A tryptophan on a helical face, with arginine and lysine for neighbours, is the landmark of this site on the 14-3-3-like protein GF14 iota isoform X1 from Camelina sativa. The binder is a nanobody of 114 residues. Every structure and every effect on binding described here comes from a prediction model, not from a laboratory experiment.

The target: MSSSGSDKERETFVYMTKLSEQAERYDEMVETMKKVARVNSELTVEERNRLSVGYKNVIRARRASWKIMSSIKQNEECKGNESNVKHIKGYRQKVEDELANICQDILKPH

The starting nanobody: QVQLVESGGGLVQAEGSLRLSCLVSGDPVDPLFIGWYRQAPGKQREFVARILDNGKIEYADSVRGRFTISKDNSKKTLYLQMGSLQPEDTAVYYCRLVGWLPYWGQGTQVTVSS

Numbering is sequential along each chain, not by an antibody scheme. At the start, the binder's Leu32 and Phe33 in CDR1 and Leu52 in CDR2 gather around that tryptophan, target Trp66. Binder Asp30 and Trp100 meet target Arg63, and CDR2 supplies several salt bridges. Each mutant is made from the best design so far, the incumbent, and compared with it.

Threonine in place of both Asp30 and Phe33 is predicted to make the binder far inferior to the incumbent. Asp30 lies against target Arg63, holding it with a salt bridge and a backbone hydrogen bond, while Phe33 rests on target Trp66. The mutant cannot be placed on the target with confidence. Threonine offers neither a charge nor a ring, and either loss could be responsible.

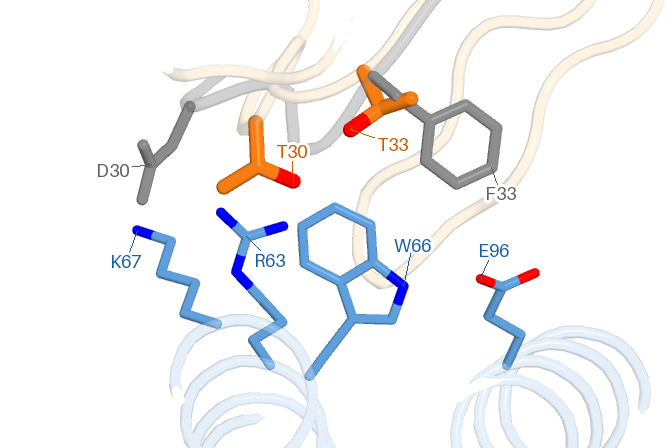
Threonine in place of Asp30 and Phe33, laid onto the earlier pose near target Arg63 and Trp66, with old side chains gray, new ones orange and target residues blue. In every panel, a dashed line is a polar contact in that particular model; only those that persist from model to model count as bonds in the text.

Tyrosine in place of Leu52 gives what is expected to be a much worse binder. The leucine sits against target Trp66, and with tyrosine there is no reliable binding geometry. An aromatic ring can be a good partner for tryptophan, but this one is longer and more rigid than leucine and presumably does not fit the space.

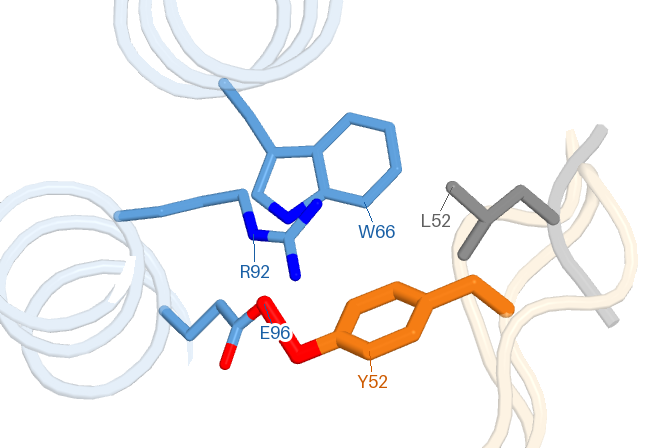
Tyrosine in place of Leu52, with target Trp66, Arg92 and Glu96.

Tyrosine in place of both Leu52 and Trp100 sharply reduces the computed affinity. In the incumbent, Trp100 of CDR3 spreads over target Lys56, Ile59, Arg60 and Arg63; the mutant has no dependable placement. Since the substitution at 52 is very damaging alone, this says little about position 100.

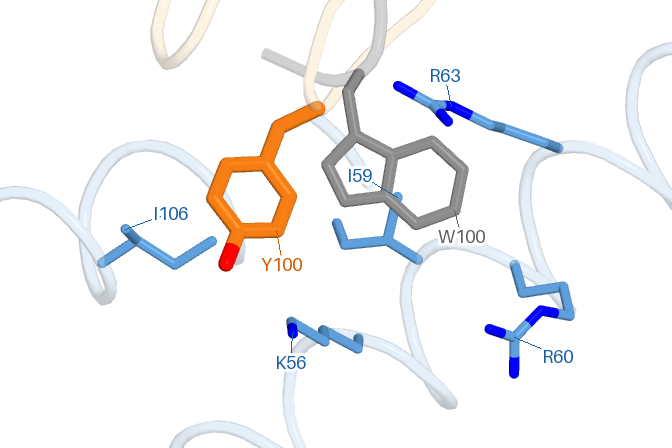
Tyrosine in place of Trp100, with target Lys56, Ile59, Arg60 and Arg63.

With glutamate in place of Asp30, predicted affinity turns out higher. Glutamate keeps both the salt bridge and the backbone hydrogen bond to target Arg63, although it no longer nestles against that residue. Elsewhere, the binder's Lys56 gains a contact with target Gln74, and binder Trp100 loses its contact with the target's Lys56. The extra methylene may let the charges pair more comfortably, but the contacts do not clearly explain the gain. The Glu30 mutant becomes the incumbent.

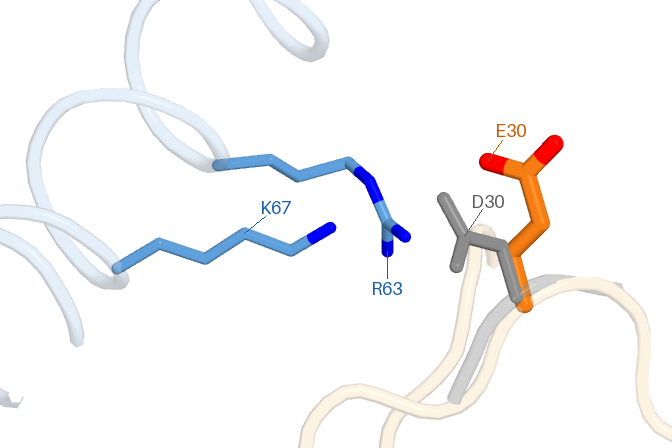
Glutamate in place of Asp30, with target Arg63 and Lys67.

The form with methionine in place of Leu32 and leucine in place of Arg50 is modelled to grip the target far less tightly. Leu32 fits among target Arg63, Trp66 and Lys67, and Arg50 pairs with target Glu96 while sitting close to the like charge of target Arg92. No convincing complex emerges for the mutant. Any relief of repulsion seems outweighed by the lost salt bridge, the more flexible side chain at 32, or both.

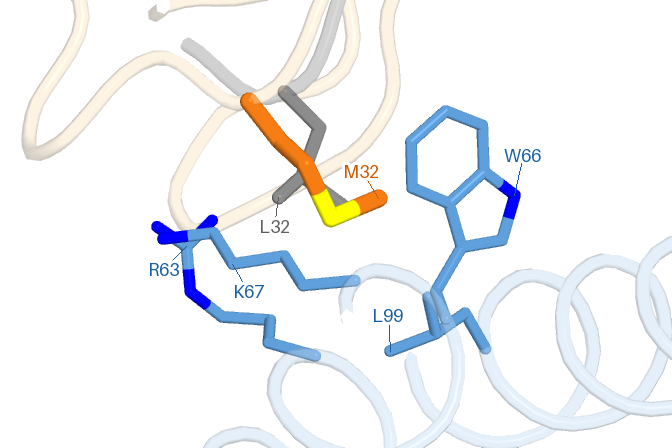
Methionine in place of Leu32, with target Arg63, Trp66, Lys67 and Leu99.

With methionine in place of Trp100, the predicted interface is much less stable. The incumbent's tryptophan covers target Ile59, Arg60 and Arg63. Methionine still reaches both arginines but lets go of Ile59. A thin, flexible chain is probably a poor replacement for a flat indole, which can shield hydrophobic surface and lie along arginine side chains at the same time.

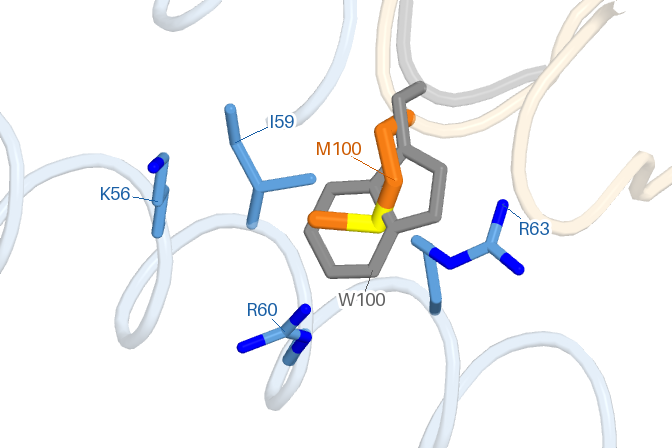
Methionine in place of Trp100, with target Lys56, Ile59, Arg60 and Arg63.

Tyrosine in place of Trp100, now on its own, leaves the binder far behind the incumbent in computed binding. Tyrosine touches target Lys56 and Ile59 but gives up Arg60 and Arg63, roughly the converse of methionine. Aromatic character alone is apparently not enough, and it may take the breadth of the double ring to span the isoleucine and the arginines together.

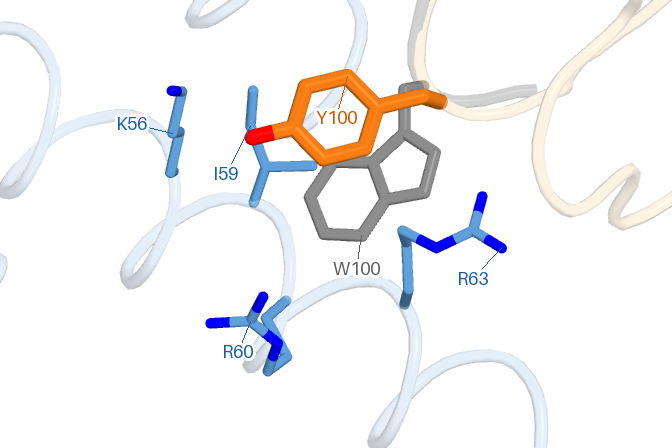
Tyrosine in place of Trp100, beside target Lys56, Ile59, Arg60 and Arg63.

Tyrosine in place of Leu32 yields a much poorer binder in the prediction. Where leucine tucks between target Arg63, Trp66 and Lys67, the mutant finds no trustworthy arrangement. The indole and the aliphatic stems of the two basic residues probably form a niche suited to a compact hydrophobic group and too tight for a phenol.

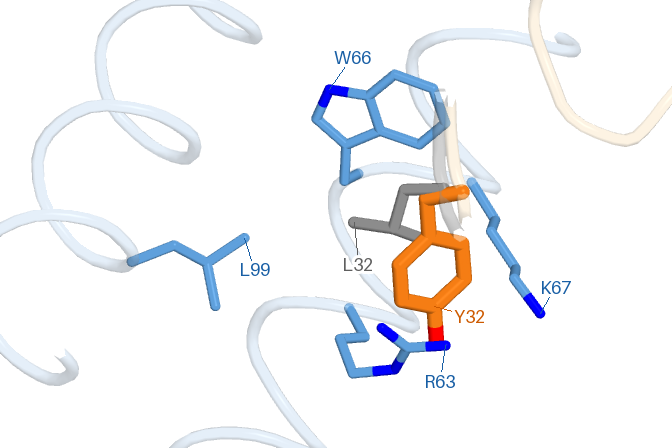
Tyrosine in place of Leu32, laid onto the earlier pose, with target Arg63, Trp66 and Lys67.

Aspartate in place of both Glu30 and Trp100 is predicted to cut affinity severely. Both incumbent residues engage target Arg63, with Trp100 also covering target Ile59 and Arg60, and the mutant's position on the target is uncertain. Aspartate at 30 makes the salt bridge in the starting design, so suspicion falls on position 100, where a small acid would not replace the ring's surface even among basic neighbours. That substitution is not tested alone, however.

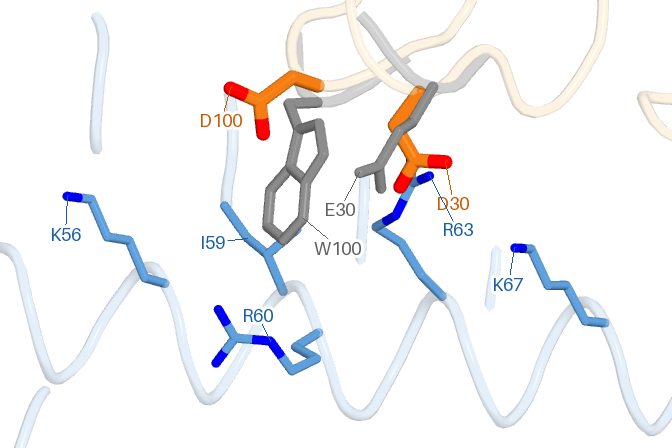
Aspartate in place of Trp100 and Glu30, laid onto the earlier pose, with target Ile59, Arg60, Arg63 and Lys67.

With tyrosine in place of Asp53, computed affinity rises. The aspartate in CDR2 forms a salt bridge with target Lys67; tyrosine trades it for close contact with both Lys67 and Trp66. An exposed ion pair is often worth little because water competes for both partners, so a ring that covers the lysine's stem and extends the cluster around the tryptophan is plausibly worth more. Tyr53 is carried forward.

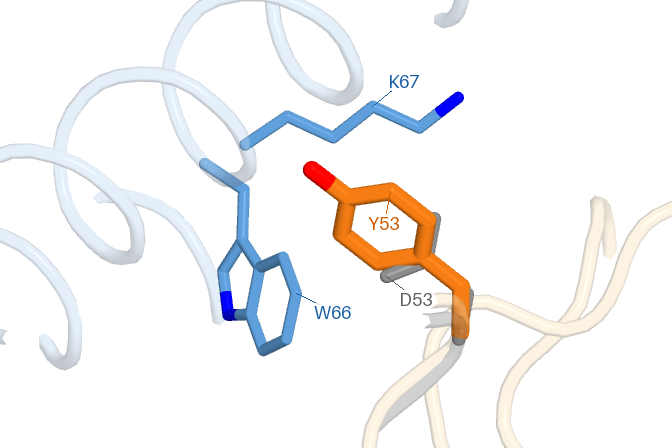
Tyrosine in place of Asp53, with target Trp66 and Lys67.

The mutant with glycine in place of Leu101 and glutamate in place of Pro102 is expected to hold the target more tightly. Both original CDR3 residues lean on target Cys103. Gly101 only grazes it, whereas Glu102 lies against target Ala100 and Cys103 and adds a hydrogen bond to target Gln104. The new polar contact may help, as may a loop freed by gaining glycine and losing proline, and the two cannot be separated here. Both substitutions join the incumbent.

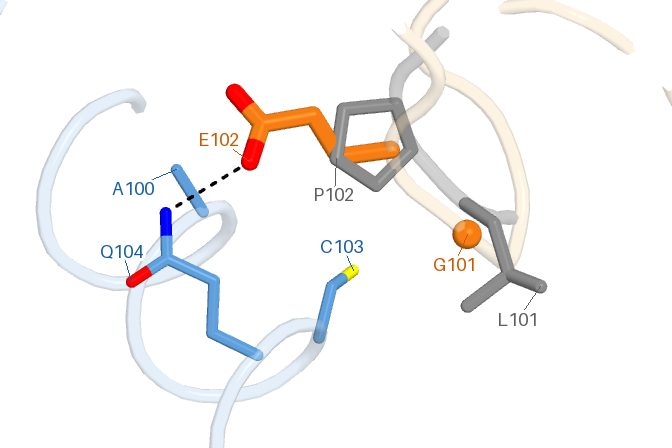
Glutamate in place of Pro102 and glycine in place of Leu101, with target Ala100, Cys103 and Gln104.

With arginine in place of Leu52, the modelled interface is far less stable. The leucine's contact with target Trp66 gives way to a complex too uncertain to interpret. Arginine, like tyrosine before it, is longer and more polar than leucine, which suggests that this position needs a modest hydrophobic side chain. It would also bring positive charge toward target Arg92.

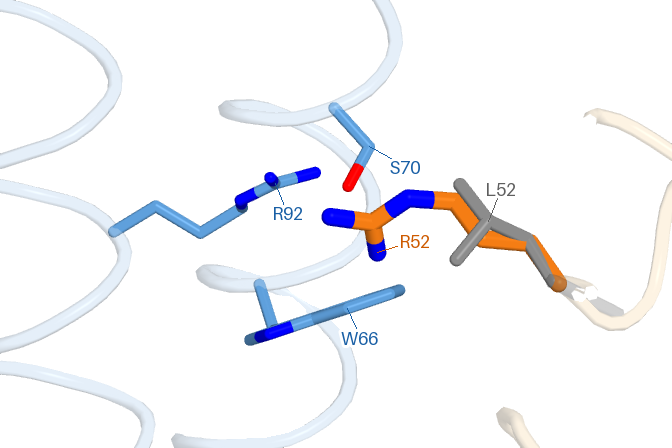
Arginine in place of Leu52, laid onto the earlier pose, with target Trp66, Ser70 and Arg92.

Leucine in place of Glu30 makes the binder far inferior to the incumbent in predicted binding. Glutamate has its salt bridge and backbone hydrogen bond to target Arg63, and the mutant has no well-defined docking. Leucine could in principle keep a backbone interaction but cannot pair with the charge, so the carboxylate is likely what matters.

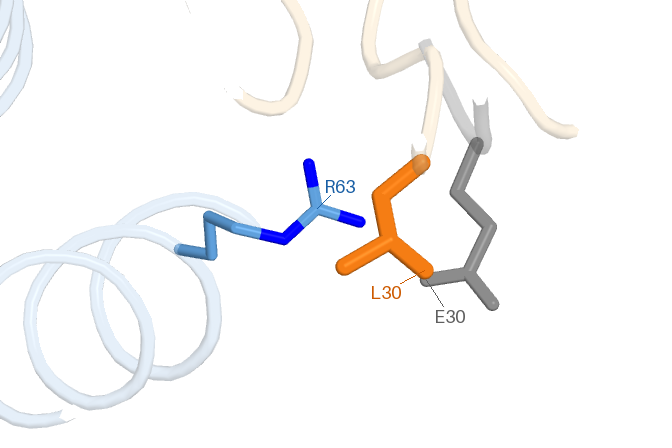
Leucine in place of Glu30, laid onto the earlier pose, with target Arg63.

Glycine in place of Phe33 is computed to give a much weaker binder. In the incumbent, the phenyl ring touches both target Trp66 and Glu96, bridging two helical stretches. Without it the nanobody cannot be positioned reliably. Glycine presumably leaves a hole in the middle of the interface and may loosen CDR1 as well.

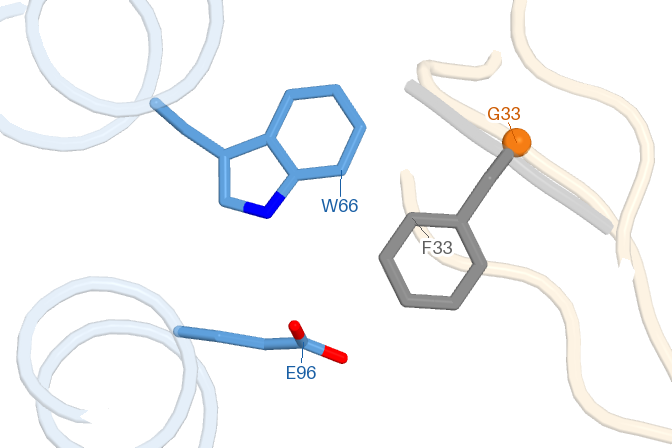
Glycine in place of Phe33, laid onto the earlier pose, with target Trp66 and Glu96.

Arginine in place of Leu52, together with leucine in place of Val98, reduces the predicted affinity. Arg52 stays against target Trp66 but comes close to the like charge of target Arg92. In CDR3, Leu98 reaches target Glu96 as well as the Leu99 that valine touches. Binder Gly99 loses its backbone hydrogen bond to target Arg63, and binder Glu102 its hydrogen bond to target Gln104. The setback is smaller than with Arg52 alone, which hints that Leu98 offsets some of the damage, but neither substitution is kept from this mutant.

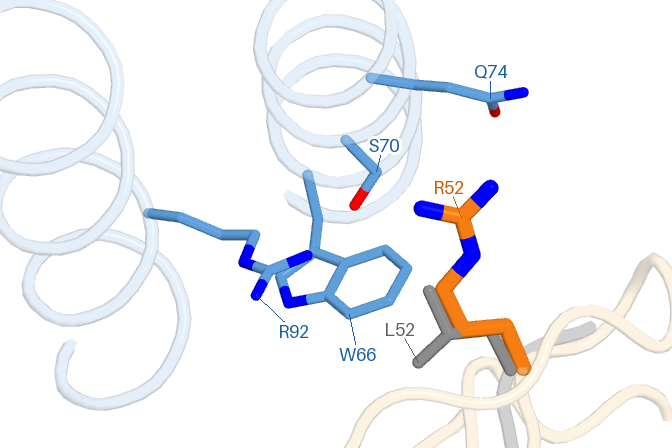
Arginine in place of Leu52, with target Trp66, Ser70, Gln74 and Arg92.

With aspartate in place of Glu30 and leucine in place of Val98, modelled affinity comes out higher. Asp30 makes the same salt bridge and backbone hydrogen bond to target Arg63 as glutamate. Where valine meets only target Leu99, leucine also reaches target Glu96 and Ala100. The gain comes despite binder Gly99 losing its backbone hydrogen bond to target Arg63 and binder Glu102 parting from target Cys103. Fuller packing at 98 is a reasonable explanation, given that glutamate was earlier preferred at 30, although Leu98 is not isolated in this background. Both substitutions are kept.

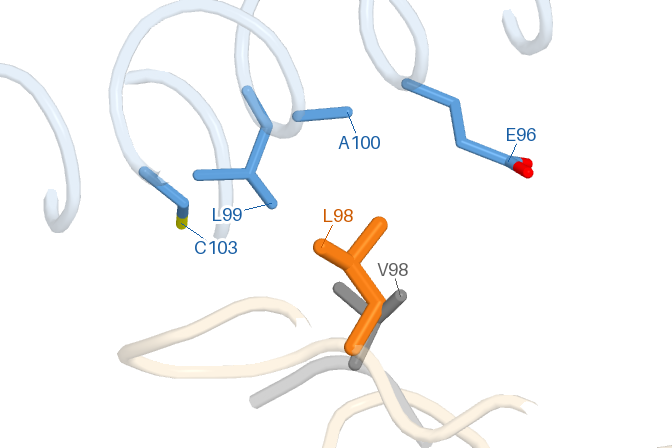
Leucine in place of Val98, with target Glu96, Leu99, Ala100 and Cys103.

This mutant is the best design overall: QVQLVESGGGLVQAEGSLRLSCLVSGDPVDPLFIGWYRQAPGKQREFVARILYNGKIEYADSVRGRFTISKDNSKKTLYLQMGSLQPEDTAVYYCRLLGWGEYWGQGTQVTVSS

It differs from the start by Tyr53, Leu98, Gly101 and Glu102, position 30 having returned to aspartate. Its interface is modelled with confidence, and it is predicted to bind far better than the starting nanobody.

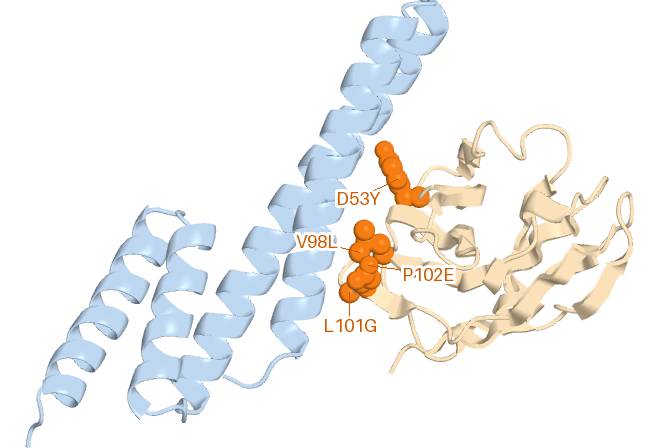
The whole final complex, with the target pale blue, the binder pale orange and the side chains that differ from the start as orange spheres.

What the predictions favor against this target is a close-fitting hydrophobic collar around its Trp66: on the binder, leucines at 32 and 52, phenylalanine at 33, and a tyrosine at 53 that also covers target Lys67. Target Arg63 calls for an acid at binder position 30, either aspartate or glutamate, and for a tryptophan at 100 broad enough to reach target Ile59 and Arg60 too. Along the target helix from Glu96 to Gln104, the favored CDR3 has leucine at 98 and the pair of glycine at 101 and hydrogen-bonding glutamate at 102. The best design also has salt bridges from binder Arg50 and Arg96 to target Glu96, and from binder Glu58 to target Lys73 and Arg92, though their individual worth is untested. On the binder, the predictions argue against longer or more polar side chains at 32 and 52, particularly a positive charge at 52 beside target Arg92, and against removing the ring at 33, neutralizing position 30 or putting a smaller residue in place of Trp100.